A nanobody for ribosomal protein uL23

This site on large ribosomal subunit protein uL23, from a Myxococcales bacterium, mixes acidic side chains with nonpolar patches. A binder has to cover the greasy parts without leaving charges or backbone groups stranded away from water. Every effect on binding described here, like every structure, is computed rather than measured in a laboratory.

Target: MSALLRLIEKPIVSEKAELLRDSTDTYTFAVALDANKRQIAAAVKDAFDVEVIDVRTNIVRGKTRRMGGNIGRRKNWKKAYVRVAEGQVIEALEPVEEIPEFEEEN

Starting nanobody: QVQLQESGGGLVQAGGSLRLSCAASEHIPGVKSLGWFRQAPGKEREFVAAIFPLFDITYYADSVKGRFTISRDNAKRTQYLQMSSLKPEDTAVYYCAAKLGAKGRNRPEKYDYWGQGTQVTVSS

Numbering runs sequentially along each chain, not by an antibody scheme. Residues belong to the binder unless labelled as the target's.

1. Problem: G104, in the CDR3 loop, hydrogen-bonds through its backbone to target E91. Can G104E be regarded as beneficial for predicted engagement? Solution: No, it is detrimental, and no reliable pose emerges. The added carboxylate is probably repelled by this acidic surface.

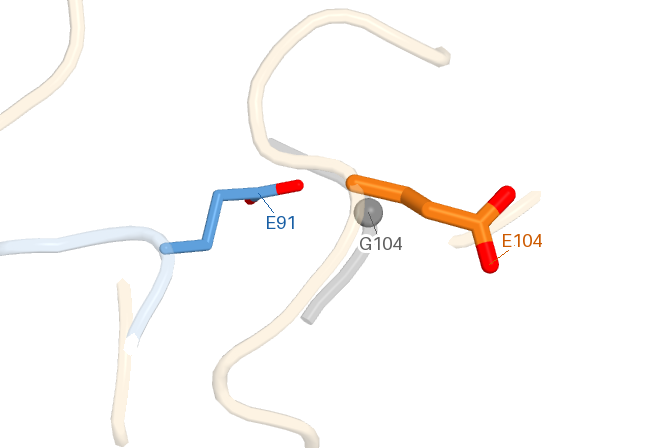
G104E beside target E91, with the old side chain gray, the new one orange and the target's residues blue. Here and below, any dashes link polar atoms that lie close in one sampled model; the text follows the consensus of the predictions, so the two can differ.

2. Problem: K103, in CDR3, rests against target D49 and hydrogen-bonds to its backbone. Would you expect K103G to help engagement? Solution: No, it should hinder it greatly. The model cannot place the binder with confidence, plausibly because glycine gives up the side-chain contacts and loosens the loop.

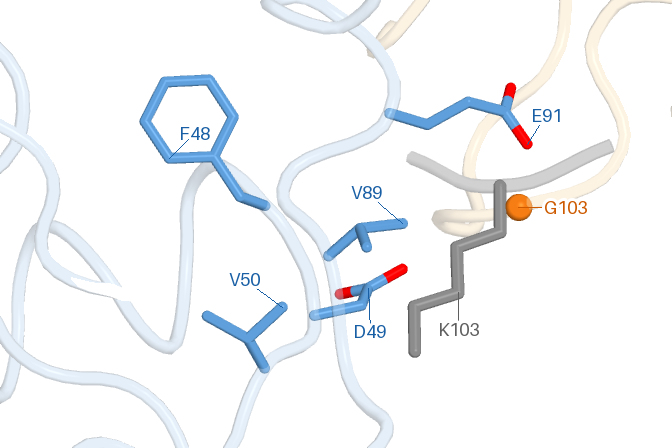
K103G laid onto the earlier pose, with target F48, D49, V89 and E91.

3. Problem: R105, in CDR3, lies against target E91, hydrogen-bonding through both backbone and side chain. Where does R105Y land relative to the running best? Solution: On par in the prediction, so it is not kept. Tyrosine retains the packing and backbone bond but loses the side-chain bond. The pose shifts and may compensate: I57 meets target A92, while Y59 and K103 reach target E91.

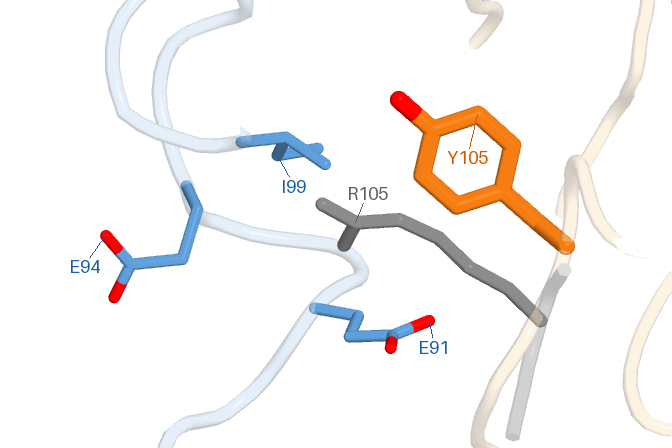
R105Y with target E91, E94 and I99.

4. Problem: Y59, in CDR2, covers target A92 and hydrogen-bonds to the backbone of target A92 and E94. Would swapping in Y59K be an upgrade for predicted binding? Solution: No, a large downgrade, with no dependable pose. A flexible lysine probably cannot replace a ring that both packs and holds a hydroxyl in position.

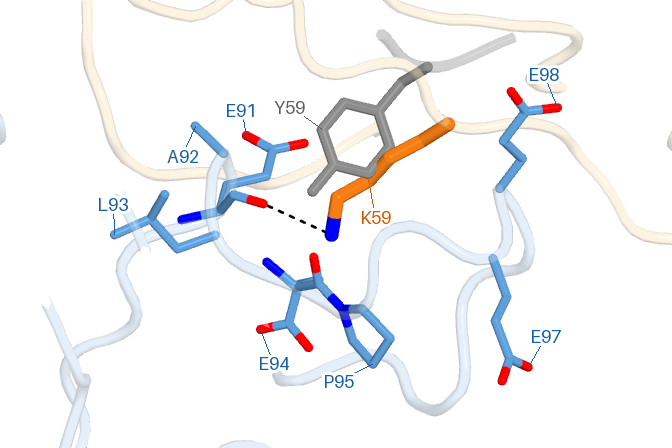
Y59K with target A92, E94, P95 and E97.

5. Problem: F52, in CDR2, also presses on target A92. Predict the direction in which F52L shifts affinity. Solution: Downward; computed affinity drops steeply and the placement becomes uncertain. Leucine is still nonpolar, so the ring's size or flat shape seems to matter.

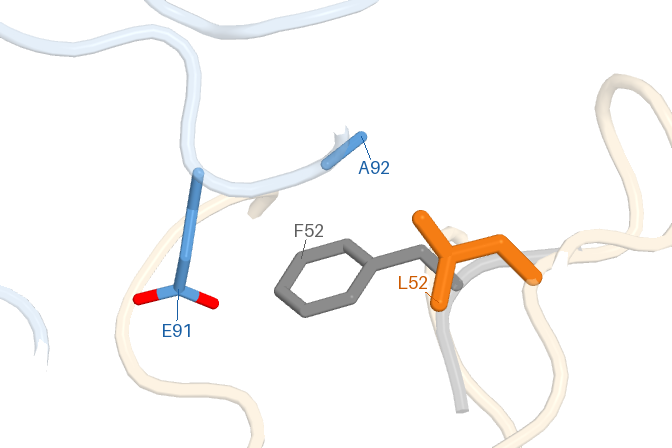
F52L with target E91 and A92.

6. Problem: A102, in CDR3, nestles against target F48 and D49, and its backbone hydrogen-bonds to the latter. Can A102V be regarded as beneficial? Solution: No, it is predicted to be highly detrimental, and no convincing complex forms. The branched side chain may crowd this close approach.

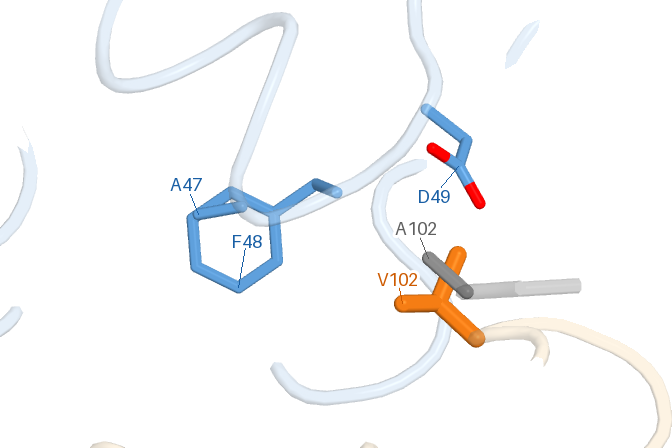
A102V with target A47, F48 and D49.

7. Problem: Would you expect A102I, at the same contact with target F48 and D49, to help engagement? Solution: No, it should hinder it severely. The pose is again unreliable, consistent with too little room for a larger nonpolar group.

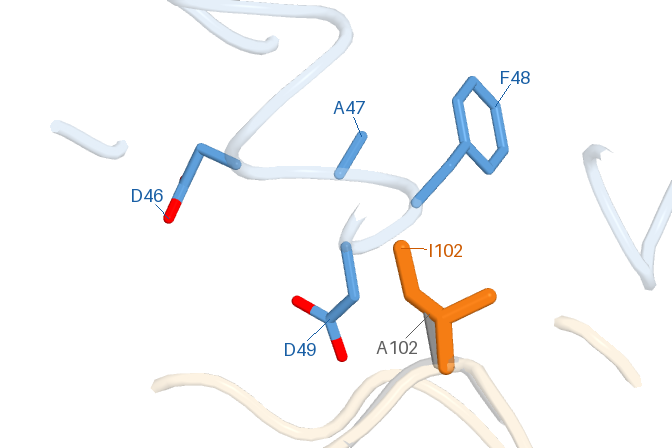
A102I laid onto the earlier pose, with target D46, A47, F48 and D49.

8. Problem: A102S adds a hydroxyl to the methyl that touches target F48 and D49. Where does it land relative to the running best? Solution: Far below it in the prediction, without a settled pose. Even this small addition may not fit, or its polarity may suit the phenyl ring poorly.

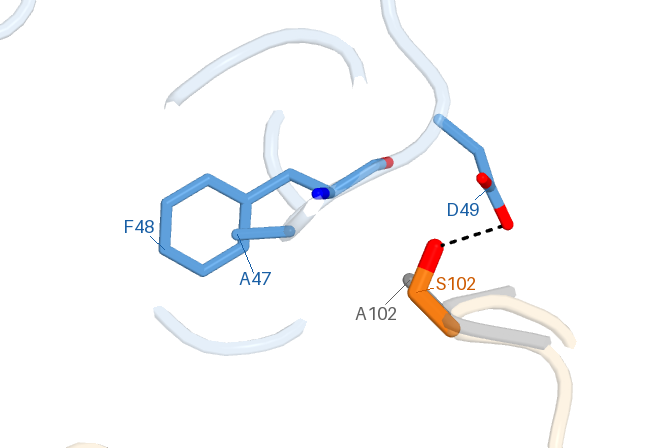
A102S with target A47, F48 and D49.

9. Problem: The target contacts of K103 are confined to D49. Would swapping in K103Y be an upgrade for predicted binding? Solution: Yes, an upgrade, and it becomes the running best. Tyrosine lies against target D49, V89, E91 and F102, and its hydrogen bond goes to the backbone of target V89. K32, in CDR1, also gains packing on target D49. The broader coverage probably outweighs the lost positive charge.

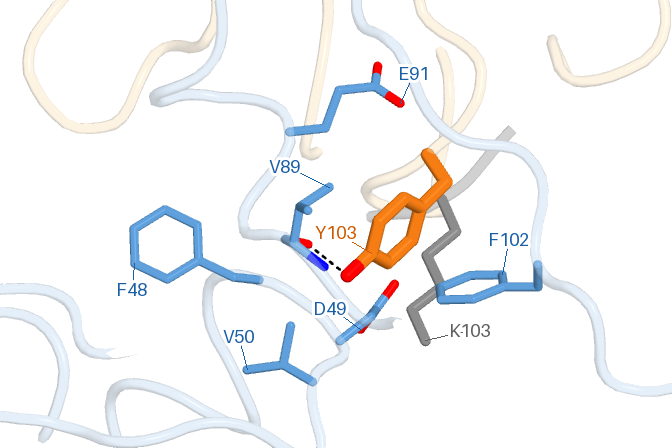
K103Y with target D49, V89, E91 and F102.

10. Problem: With Y103 in place, R105 touches target E91 and I99, bonds to the backbone of target E91 and E94, and keeps its own backbone bond to target E91. Predict how R105I shifts affinity. Solution: Downward; affinity likely drops. Isoleucine keeps the packing and its backbone bond but cannot make the side-chain bonds. Y59 gains contacts with target E91 and I99, while K32 loses its packing on target D49. Since tyrosine is tolerated in the starting design, isoleucine may lack reach as well as a polar tip.

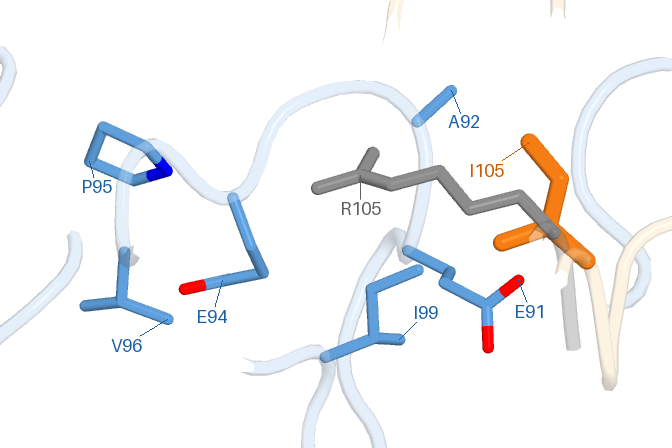
R105I with target E91, E94 and I99.

11. Problem: K99, in CDR3, has no consistent contact with the target. Can K99A be regarded as beneficial for predicted engagement? Solution: No, it is strongly detrimental, leaving no trustworthy pose. Direct contacts do not explain this; lysine may support the loop or attract the acidic target from a distance.

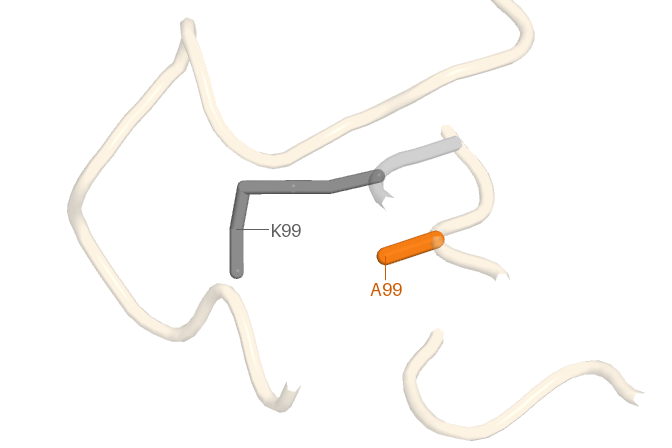
K99A, with no target residue close enough to be drawn.

12. Problem: R105K keeps a positive charge where arginine contacts target E91, E94 and I99. Would you expect it to help engagement? Solution: No, it should hinder it greatly, and the docking is uncertain. Charge alone appears insufficient. Arginine and tyrosine both offer a flat group with hydrogen-bonding ability, which lysine and isoleucine lack.

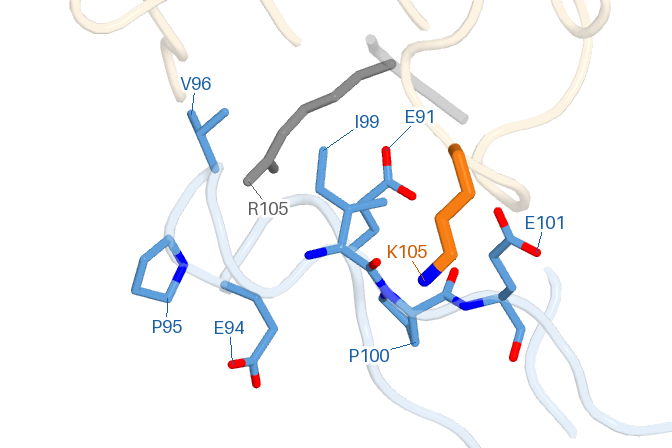
R105K laid onto the earlier pose, with target E91, E94, P95 and I99.

13. Problem: G104 still bonds through its backbone to target E91. Where does G104P land relative to the running best? Solution: Far below it in the prediction, with no credible pose. Proline has no backbone NH to donate and restricts the loop's shape, and either could be responsible.

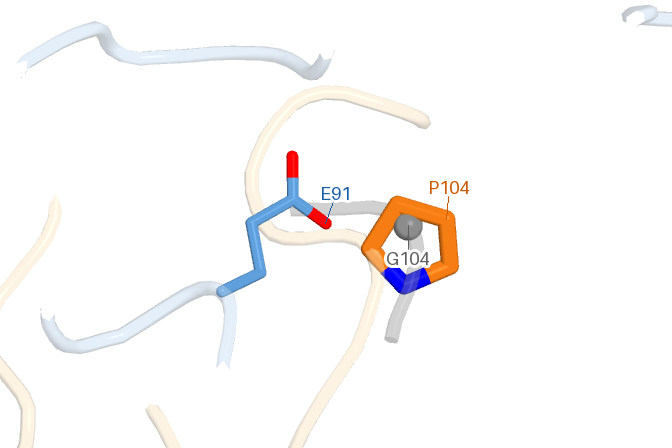
G104P beside target E91.

14. Problem: Suppose G104N is swapped in at that same backbone contact with target E91. Is it an upgrade for predicted binding? Solution: No, more of a wash, so glycine stays. Asparagine preserves the bond and adds one to the backbone of target F102, while R105 gains a salt bridge with target E91. There seems to be room for a neutral side chain, but extra contacts do not guarantee a gain.

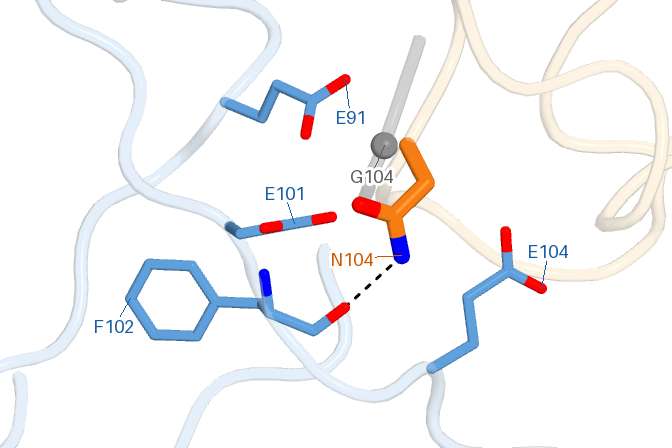
G104N with target E91, E101, F102 and E104.

15. Problem: Y103 spans target D49, V89, E91 and F102 and bonds to the backbone of target V89. Predict how Y103E shifts affinity. Solution: Downward; affinity likely drops sharply, and no firm pose is found. The replacement removes the ring and probably sets a negative charge between target D49 and E91.

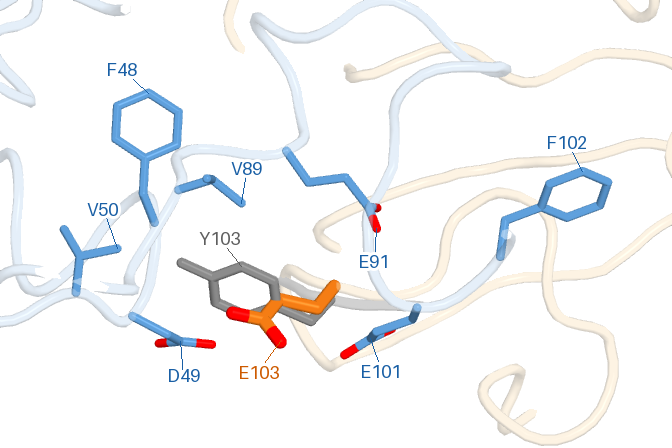
Y103E with target D49, V89, E91 and F102.

16. Problem: Y103L puts an aliphatic side chain where the ring meets target D49, V89, E91 and F102. Can it be regarded as beneficial? Solution: No, it is predicted to be detrimental. Leucine only grazes target E91. It seems too short to span the patch, and it cannot bond to the target backbone as tyrosine and lysine do.

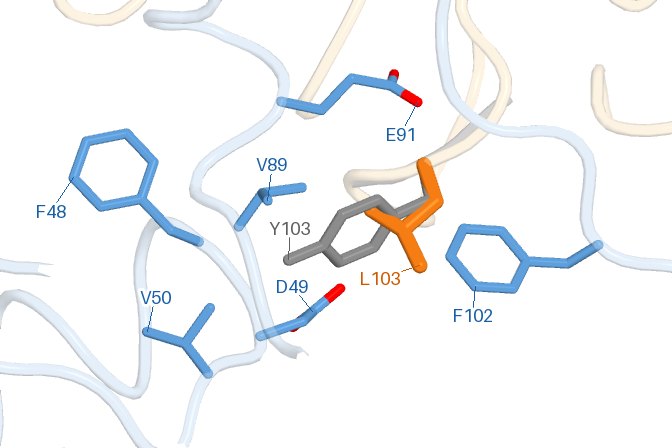
Y103L with target D49, V89, E91 and F102.

17. Problem: N106, in CDR3, just brushes target I99. Would you expect N106R to help engagement? Solution: Yes, it should help, and it becomes the running best. Arginine lies against target E97 and bonds to it through its own backbone. The pose shifts: K32, F52 and I57 gain packing on target F48, E91 and A92, respectively. K32 loses its packing and salt bridge with target D49, and A102 leaves target F48. A long cation plausibly suits this acidic stretch, though the rearrangement may contribute too.

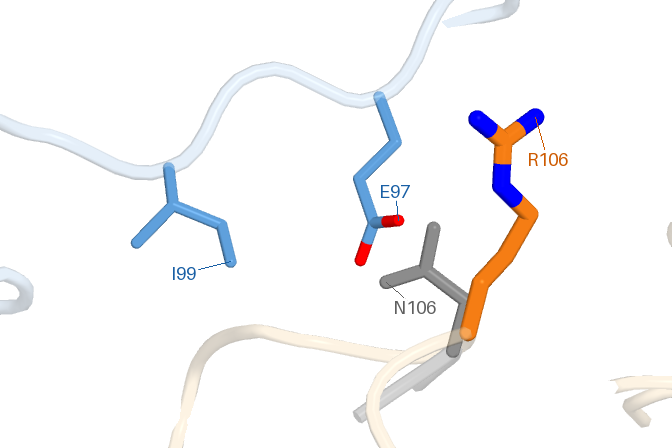
N106R with target E97 and I99.

The best design overall carries K103Y and N106R. It is predicted to bind far better than the starting nanobody, with moderate confidence in the modelled interface.

Final nanobody: QVQLQESGGGLVQAGGSLRLSCAASEHIPGVKSLGWFRQAPGKEREFVAAIFPLFDITYYADSVKGRFTISRDNAKRTQYLQMSSLKPEDTAVYYCAAKLGAYGRRRPEKYDYWGQGTQVTVSS

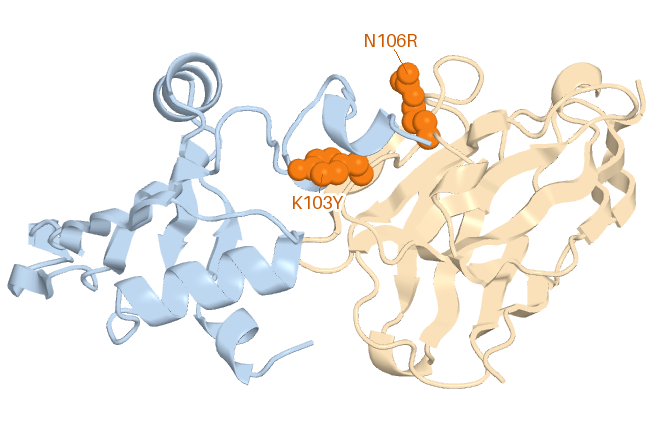
The final complex, with the target pale blue, the binder pale orange and the side chains that differ from the start as orange spheres.

For this target, the predictions favor aromatic rings in CDR2, with F52 and Y59 over target A92 and the tyrosine also bonding to the target backbone. L54 on target F48, and F55 on target I8, K10, P11 and F29, extend the nonpolar contact but remain untested.

In CDR3, they favor a small alanine at 102, tyrosine at 103 reaching the backbone of target V89, and glycine or asparagine at 104 with its backbone free to bond to target E91. Arginine suits 105, where tyrosine is tolerated in the starting design, and 106, beside target E97. Lysine is favored at 99, which forms a salt bridge with target E91 in the final model. The untested R107 and K110 pair with target E104 and E103, respectively.

The predictions argue against glutamate at 103 or 104, proline at 104, enlarging 102 and giving up the rings at 52, 59 or 103. They also warn against assuming that lysine can stand in for arginine at 105, or that a residue without steady target contacts is free to change.